# Designing a nanobody against a pyrophosphokinase surface

This site asks a binder to reach a few hydrophobic side chains set among glutamates, lysines and amides, while satisfying the polar groups it covers on the way. The surface combines a helix with an adjoining extended stretch of chain and the C-terminal tail. It belongs to 2-amino-4-hydroxy-6-hydroxymethyldihydropteridine pyrophosphokinase from Ignavibacteriota, an enzyme of folate biosynthesis.

Target sequence: MTKVYLALGGNVGNVINNFQKVIEVLLQNERIKNIESSSIYETKPYGDVEQNNFINSVISFDTDMNLEKLFDYTKNLEKKIGRKKSEVWGPREIDIDILLFGNNIVKNKKVTIPHKDLINRDFVLVPLLELNEELKHPATKKKIKEYLLKLKHNYIVKKLNETILK

Starting nanobody: QVQLVESGGGLVQAGGSLRLSCAASGFTFRILVDHWYRQAPGKEREWVAAISELGGIPHYADSVKGRFTISRDNAKNTVYLQMNSLKPEDTAVYYCNVQALIPSRRTEEYWGQGTQVTVSA

Modelled complex:
Amino acid sequence: MTKVYLALGGNVGNVINNFQKVIEVLLQNERIKNIESSSIYETKPYGDVEQNNFINSVISFDTDMNLEKLFDYTKNLEKKIGRKKSEVWGPREIDIDILLFGNNIVKNKKVTIPHKDLINRDFVLVPLLELNEELKHPATKKKIKEYLLKLKHNYIVKKLNETILK
Amino acid sequence: QVQLVESGGGLVQAGGSLRLSCAASGFTFRILVDHWYRQAPGKEREWVAAISELGGIPHYADSVKGRFTISRDNAKNTVYLQMNSLKPEDTAVYYCNVQALIPSRRTEEYWGQGTQVTVSA
Repeated sequence: MTKVYLALGGNVGNVINNFQKVIEVLLQNERIKNIESSSIYETKPYGDVEQNNFINSVISFDTDMNLEKLFDYTKNLEKKIGRKKSEVWGPREIDIDILLFGNNIVKNKKVTIPHKDLINRDFVLVPLLELNEELKHPATKKKIKEYLLKLKHNYIVKKLNETILK
Repeated sequence: QVQLVESGGGLVQAGGSLRLSCAASGFTFRILVDHWYRQAPGKEREWVAAISELGGIPHYADSVKGRFTISRDNAKNTVYLQMNSLKPEDTAVYYCNVQALIPSRRTEEYWGQGTQVTVSA
């Protein structure tokens, strides 16, 4: 079994409900066990583009799926829950990103693990540390909390009272 | 103490039917999903079916689609597996498995002791 961390995000529609739908599908997958979720955070959008604030969270689970199968699974799930075929540039109801896949370091055409933004966003690092305070970067061996202390920008607006697992 | 108890197993002729039950007791936590697994002699345990508490949409292994039906009675905290058109290949110990929400925002897995199903030619 490999420990996986997924980032969940979105800023269109009922985002928390979409996160809950992700959990429901994961629960029914026999290859996925021991699901845990962080708190849910409201965050500022990146850049100067006027748009709604984001809702972000991180979940962890154990799986015996390989990385490529997991990647395809998460992309199909995004399609099922959020993205309709009607628009190429349509609203983004749900984004699911693989942050970590055990201690593996993978860089191929399909996926980059650890995720390229693993250590660059407070709305990734804060919920990651909620799930595992002792988490280390697979490549640098540094504690994730060290990267959080070095961040210059804060995107998190607040921690929400709602939970994904309820 | 948390317990899952399977029942309804037995001996049946090929083409027959059985209904398995899994009764959950002692859970102070909400059960989110129920699974059925089976293990034939000398083989690895394999997944059979799942149903979530929230969606109620069942999932099945290809080997049992169209023959088996999973359902849940939330009031009785019991899940069922209706097995029709049984084949000798369905002979196995059938195990109930649940994932329940515990207070720290995580799920935990629980297993029953199993019930024997034997399908004779």

All structures and outcomes here are computed, and no affinity is measured. Numbering is sequential along each chain and follows no antibody scheme. Each round makes substitutions in the nanobody and compares the variant with the parent sequence, the best design up to that point.

## Round 1: V33A

V33, in CDR1, rests against the target's helix residues L27 and Q28. The V33A variant is predicted to outperform the parent sequence in binding, and it is carried forward. Alanine still reaches L27, and the binder's S52 gains contact with target E24. Trimming the branched side chain probably lets the neighbouring loops settle against the helix.

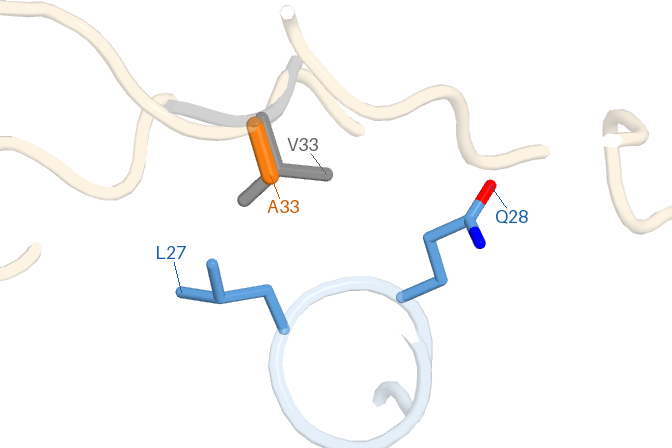
V33A beside target L27 and Q28, with the old side chain gray, the new one orange and target residues blue, as in all the close-ups. In every panel, a dashed line is a polar contact in that particular model; a bond that most other predictions lack is treated as absent in the text.

## Round 2: E109Y

E109, in CDR3, lies against target K33 and forms a salt bridge with it. The bottom line on E109Y is far poorer predicted binding, so glutamate stays. No reliable complex emerges. Tyrosine removes the lysine's charge partner and adds a bulky ring, and either could be responsible.

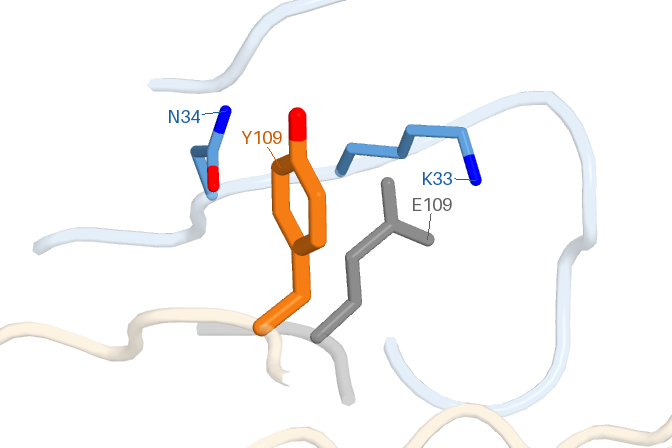
E109Y with target K33 and N34.

## Round 3: Q99Y

Q99, in CDR3, touches target L27. For Q99Y, the model expects binding to fall sharply, and the substitution is dropped. The variant cannot be placed with confidence. A ring might seem a good partner for leucine, but this position may lack room for something so wide and rigid.

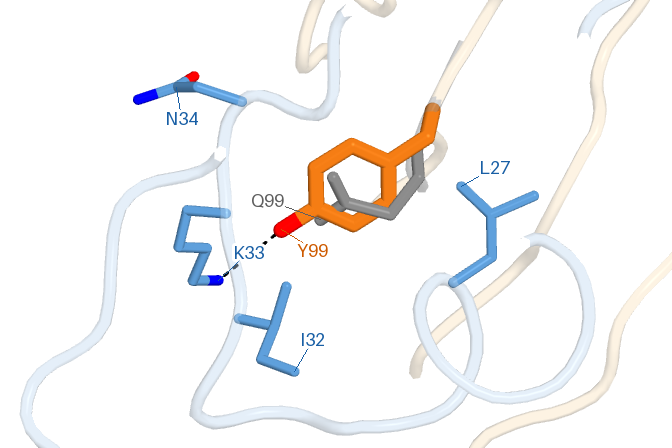
Q99Y with target L27, I32, K33 and N34.

## Round 4: R106W

R106, in CDR3, lies along target E36. The R106W variant is predicted to be much less able to bind, and arginine is retained. Its docking is uncertain, plausibly because a flexible cation suits an acidic neighbour better than a large neutral indole does.

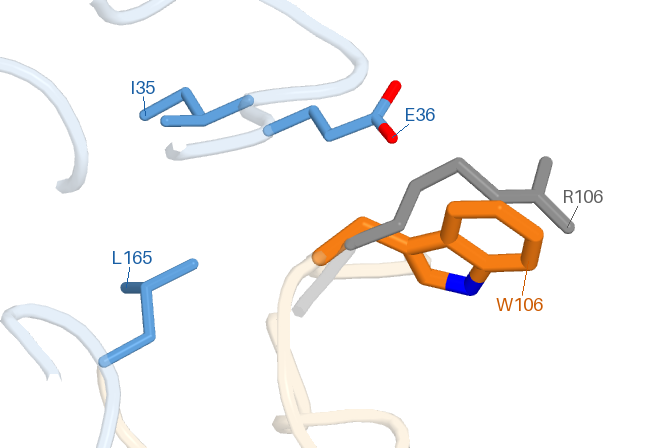
R106W with target I35, E36 and L165.

## Round 5: I57N and Q99R

I57, in CDR2, only grazes target Q28, while Q99 touches L27. With I57N and Q99R in place, the parent sequence is outperformed in predicted binding, and both are adopted.

N57 makes a backbone hydrogen bond with Q28, and R99 lies against target K33 despite their like charges. In CDR1, I31 gains contact with target Q20, I23 and E24. The binder gives up L32's contact with L27, L101's with K166 and the hydrogen bond from S52 to E24. The new seating on the helix may outweigh these losses, though neither substitution can be credited alone.

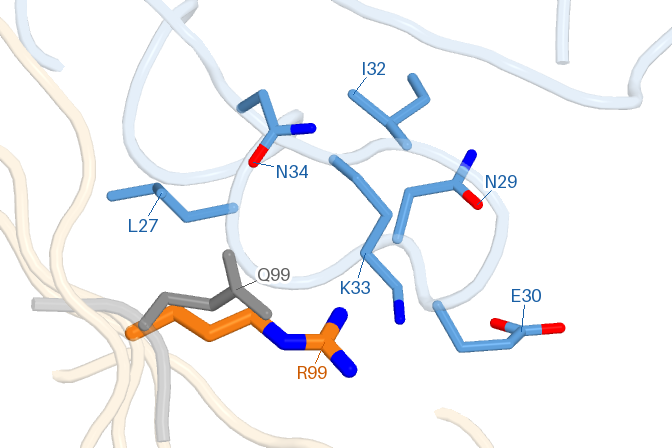
Q99R with target L27, N29, E30, I32, K33 and N34.

## Round 6: L54Y and G55K

L54 and G55, in CDR2, both make backbone hydrogen bonds with target E24, and the leucine also leans on it. The double variant is expected to underperform the parent sequence by a wide margin and is discarded. It has no dependable binding mode. Lysine offers a complementary charge, but replacing glycine or enlarging its neighbour may distort the turn that holds E24.

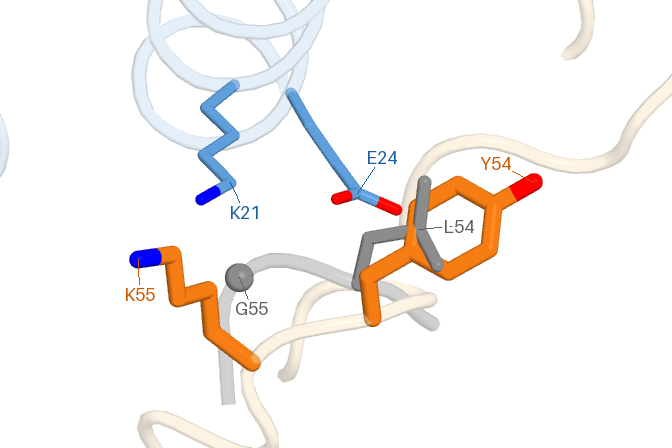
L54Y and G55K laid onto the earlier design's pose, with target K21 and E24.

## Round 7: A50Q and R99D

A50, in CDR2, touches target Q28 and shares a backbone hydrogen bond with it, while R99 sits beside target K33. The bottom line on A50Q with R99D is much weaker predicted binding, and neither is kept. The complex is not confidently modelled. Aspartate looks like a natural partner for lysine, but any benefit could be masked by crowding at position 50.

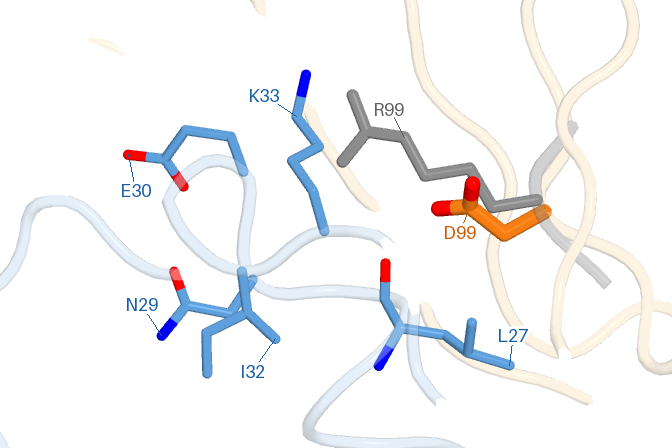
R99D laid onto the earlier design's pose, with target L27, N29, E30, I32 and K33.

## Round 8: A50T

Here the same alanine, hydrogen-bonded to target Q28, changes alone. For A50T, the model expects binding to drop steeply, so alanine remains. Threonine touches Q28 without the hydrogen bond, and the nanobody shifts. Its L32 returns to target L27 and framework residues Y37 and R45 reach target E30, but I31 leaves Q20, I23 and E24. Both variants at position 50 are consistent with a space that admits only a small side chain.

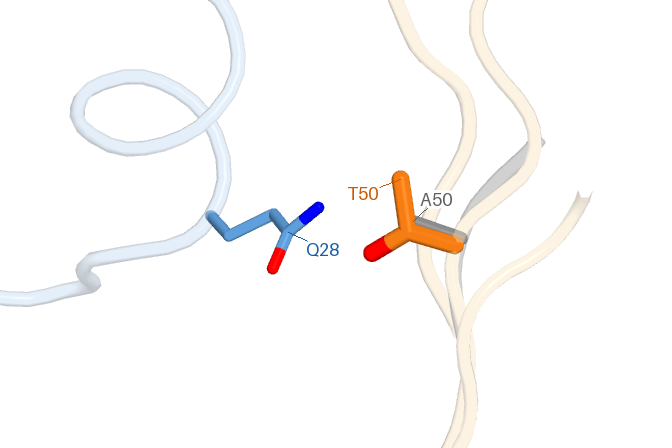
A50T with target Q28, the old binder laid onto the new pose.

## Round 9: S52P

S52, in CDR2, contacts target E24 and Q28 and hydrogen-bonds to the latter. S52P is thought to leave the nanobody far less able to bind, and it is not adopted. No convincing pose is found. Proline lacks both the hydroxyl and the backbone NH, and it may also bend the loop.

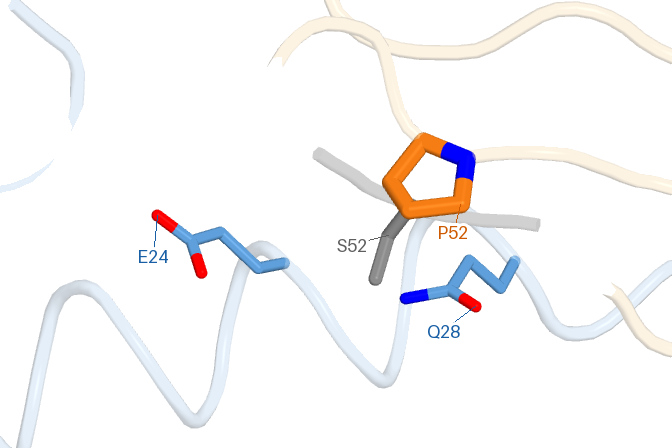
S52P with target E24 and Q28.

## Round 10: S104P

S104, in CDR3, has no persistent contact with the target. Against S104P, the parent sequence remains the better predicted binder and is kept. Proline brushes target L165. The binder's L32 and R99 touch L27 and S52 hydrogen-bonds to E24, while I31 again loses the helix. Stiffening CDR3 may alter how the whole nanobody sits.

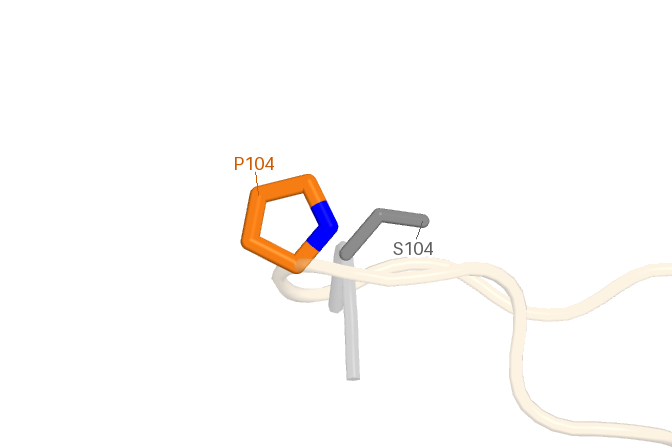
S104P, with no target residue close enough to be drawn.

## Round 11: A33L and L54K

A33 now touches target L27 and Q28, and L54 engages E24 through both packing and its backbone. This pair is predicted to underperform the parent sequence badly and is set aside. The model cannot settle on a complex. Crowding at position 33 would agree with round 1, although the loss of L54 may also contribute.

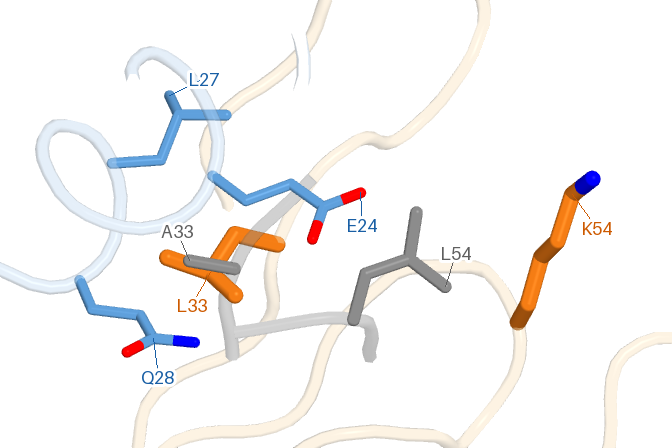
A33L and L54K with target E24, L27 and Q28.

## Round 12: I31F and L101F

I31 contacts target Q20, I23, E24, I164 and L165, while L101, in CDR3, meets I23, I35 and L165. The bottom line on the two phenylalanines is far poorer modelled binding, so neither is retained.

F101 keeps leucine's partners and adds E36, and the binder's R105 gains a hydrogen bond to S39. However, F31 finds no stable contact, and A50, L54 and N57 lose their backbone hydrogen bonds to the helix. Together the rings may be too large for this shared hydrophobic patch.

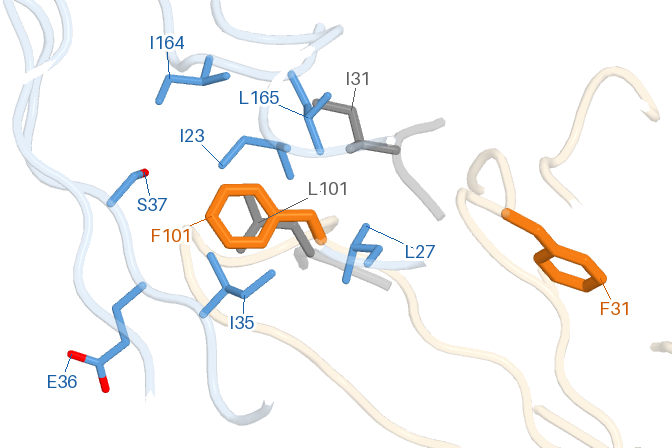
L101F and I31F with target I23, L27, I35, E36, S37, I164 and L165.

## Round 13: L54S

L54, which leans on target E24 and makes a backbone hydrogen bond with it, now changes alone. For L54S, the model expects a large fall in binding, and leucine stays. Serine does hydrogen-bond to E24, but the packing is gone, and the other contacts rearrange as in round 10, with I31 off the helix. Leucine's aliphatic shape may help seat CDR2, which would also fit the tyrosine and lysine variants.

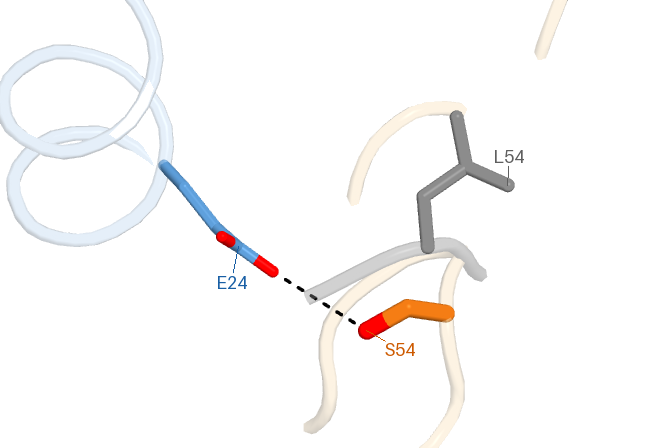
L54S with target E24, the old binder laid onto the new pose.

## Round 14: E53V and I102R

E53, in CDR2, makes marginal contact with target E24, as I102, in CDR3, does with L165. The variant is predicted to be much less able to bind and goes no further. Neither new side chain holds on to the target. I31 loses the helix, despite gains by the binder's L32, R99 and L101 elsewhere. The local contacts do not explain so large an effect.

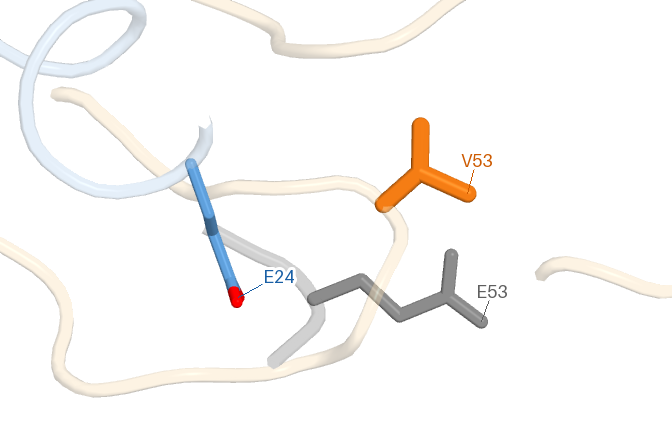
E53V with target E24.

## Round 15: E53R and G56K

E53 sits near the like-charged target E24, and G56, also in CDR2, makes no lasting contact. With E53R and G56K, the parent sequence is surpassed in predicted binding, and both are carried forward.

R53 forms a salt bridge with E24, while K56 just reaches Q28. The binder loses I31's contact with I164, H35's with E30 and A50's hydrogen bond with Q28. Turning a possible repulsion into an ion pair, which valine could not do, is the likeliest reason for the gain, though the substitutions are not tested separately.

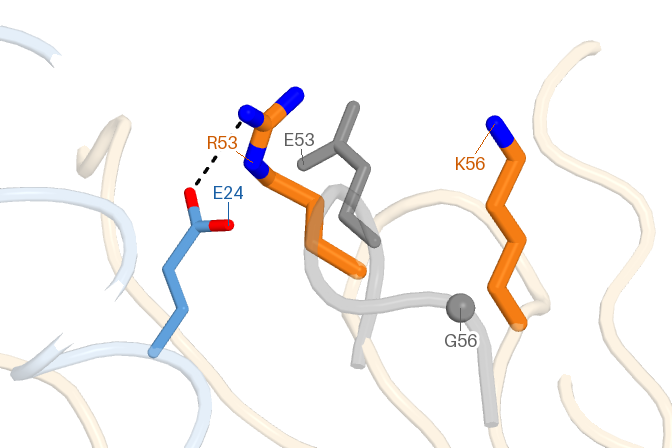
E53R and G56K with target E24.

## Round 16: S52P

In the new parent sequence, S52 touches target Q28 and makes a backbone hydrogen bond with it. The S52P variant is predicted to bind far more weakly, and serine is kept. Its placement is again unreliable, suggesting that proline conflicts with this loop in either background.

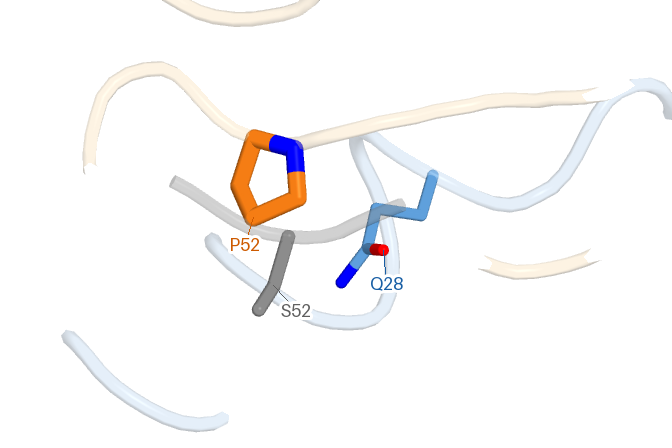
S52P with target Q28.

## Round 17: A33Q and R105Y

A33 rests against target L27 and Q28. R105, in CDR3, pairs backbone to backbone with target S37, touches S38 and forms a salt bridge with E130. The bottom line on this pair is much poorer expected binding, and both are dropped. No trustworthy complex results. Glutamine may crowd the helix and tyrosine cannot supply the salt bridge, but their effects cannot be separated.

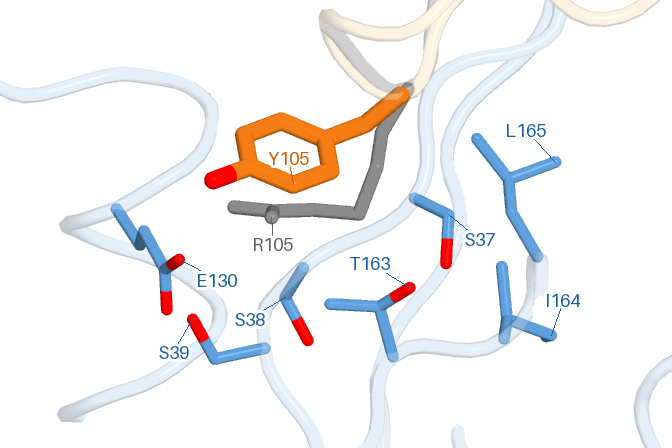
R105Y laid onto the earlier design's pose, with target S37, S38, S39, E130, T163, I164 and L165.

## The resulting design

The best design comes from round 15 and carries V33A, E53R, G56K, I57N and Q99R. Its interface is confidently modelled, and it is predicted to bind far better than the starting nanobody.

Final sequence: QVQLVESGGGLVQAGGSLRLSCAASGFTFRILADHWYRQAPGKEREWVAAISRLGKNPHYADSVKGRFTISRDNAKNTVYLQMNSLKPEDTAVYYCNVRALIPSRRTEEYWGQGTQVTVSA

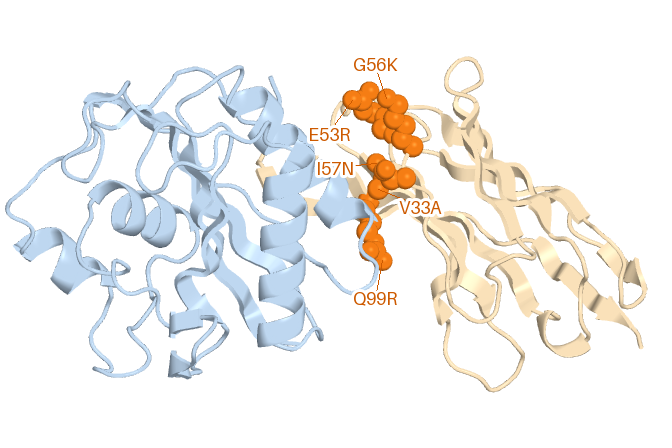
The whole final complex, with the target pale blue, the binder pale orange and side chains that differ from the start as orange spheres.

## What this target wants from a binder

Against the target's L27 and Q28, the predictions favor small binder residues: alanine at 33 and 50, and serine at 52. Around target I23 and L165, they favor the aliphatic I31 and L101 over a pair of aromatic rings. The contact of I31 with Q20, I23 and E24 is worth watching, since every lower-ranked variant with a defined pose from round 8 onward loses it.

At target E24, the favored CDR2 has R53 for charge pairing and retains L54 and G55. In CDR3, R105 and T107 pair with the backbone of target S37 and I35, while R105 and R106 form salt bridges with E130 and E36. Near target K33, the predictions accept the flexible R99 and prefer glutamate to tyrosine at 109, so charge matching alone is an incomplete guide.

The predictions argue against aromatic replacements at 99, 106 and 109, proline at 52 or 104, and added bulk facing the helix at 33 or 50. They also give little reward for a new polar contact when it costs the nanobody its close fit along that helix.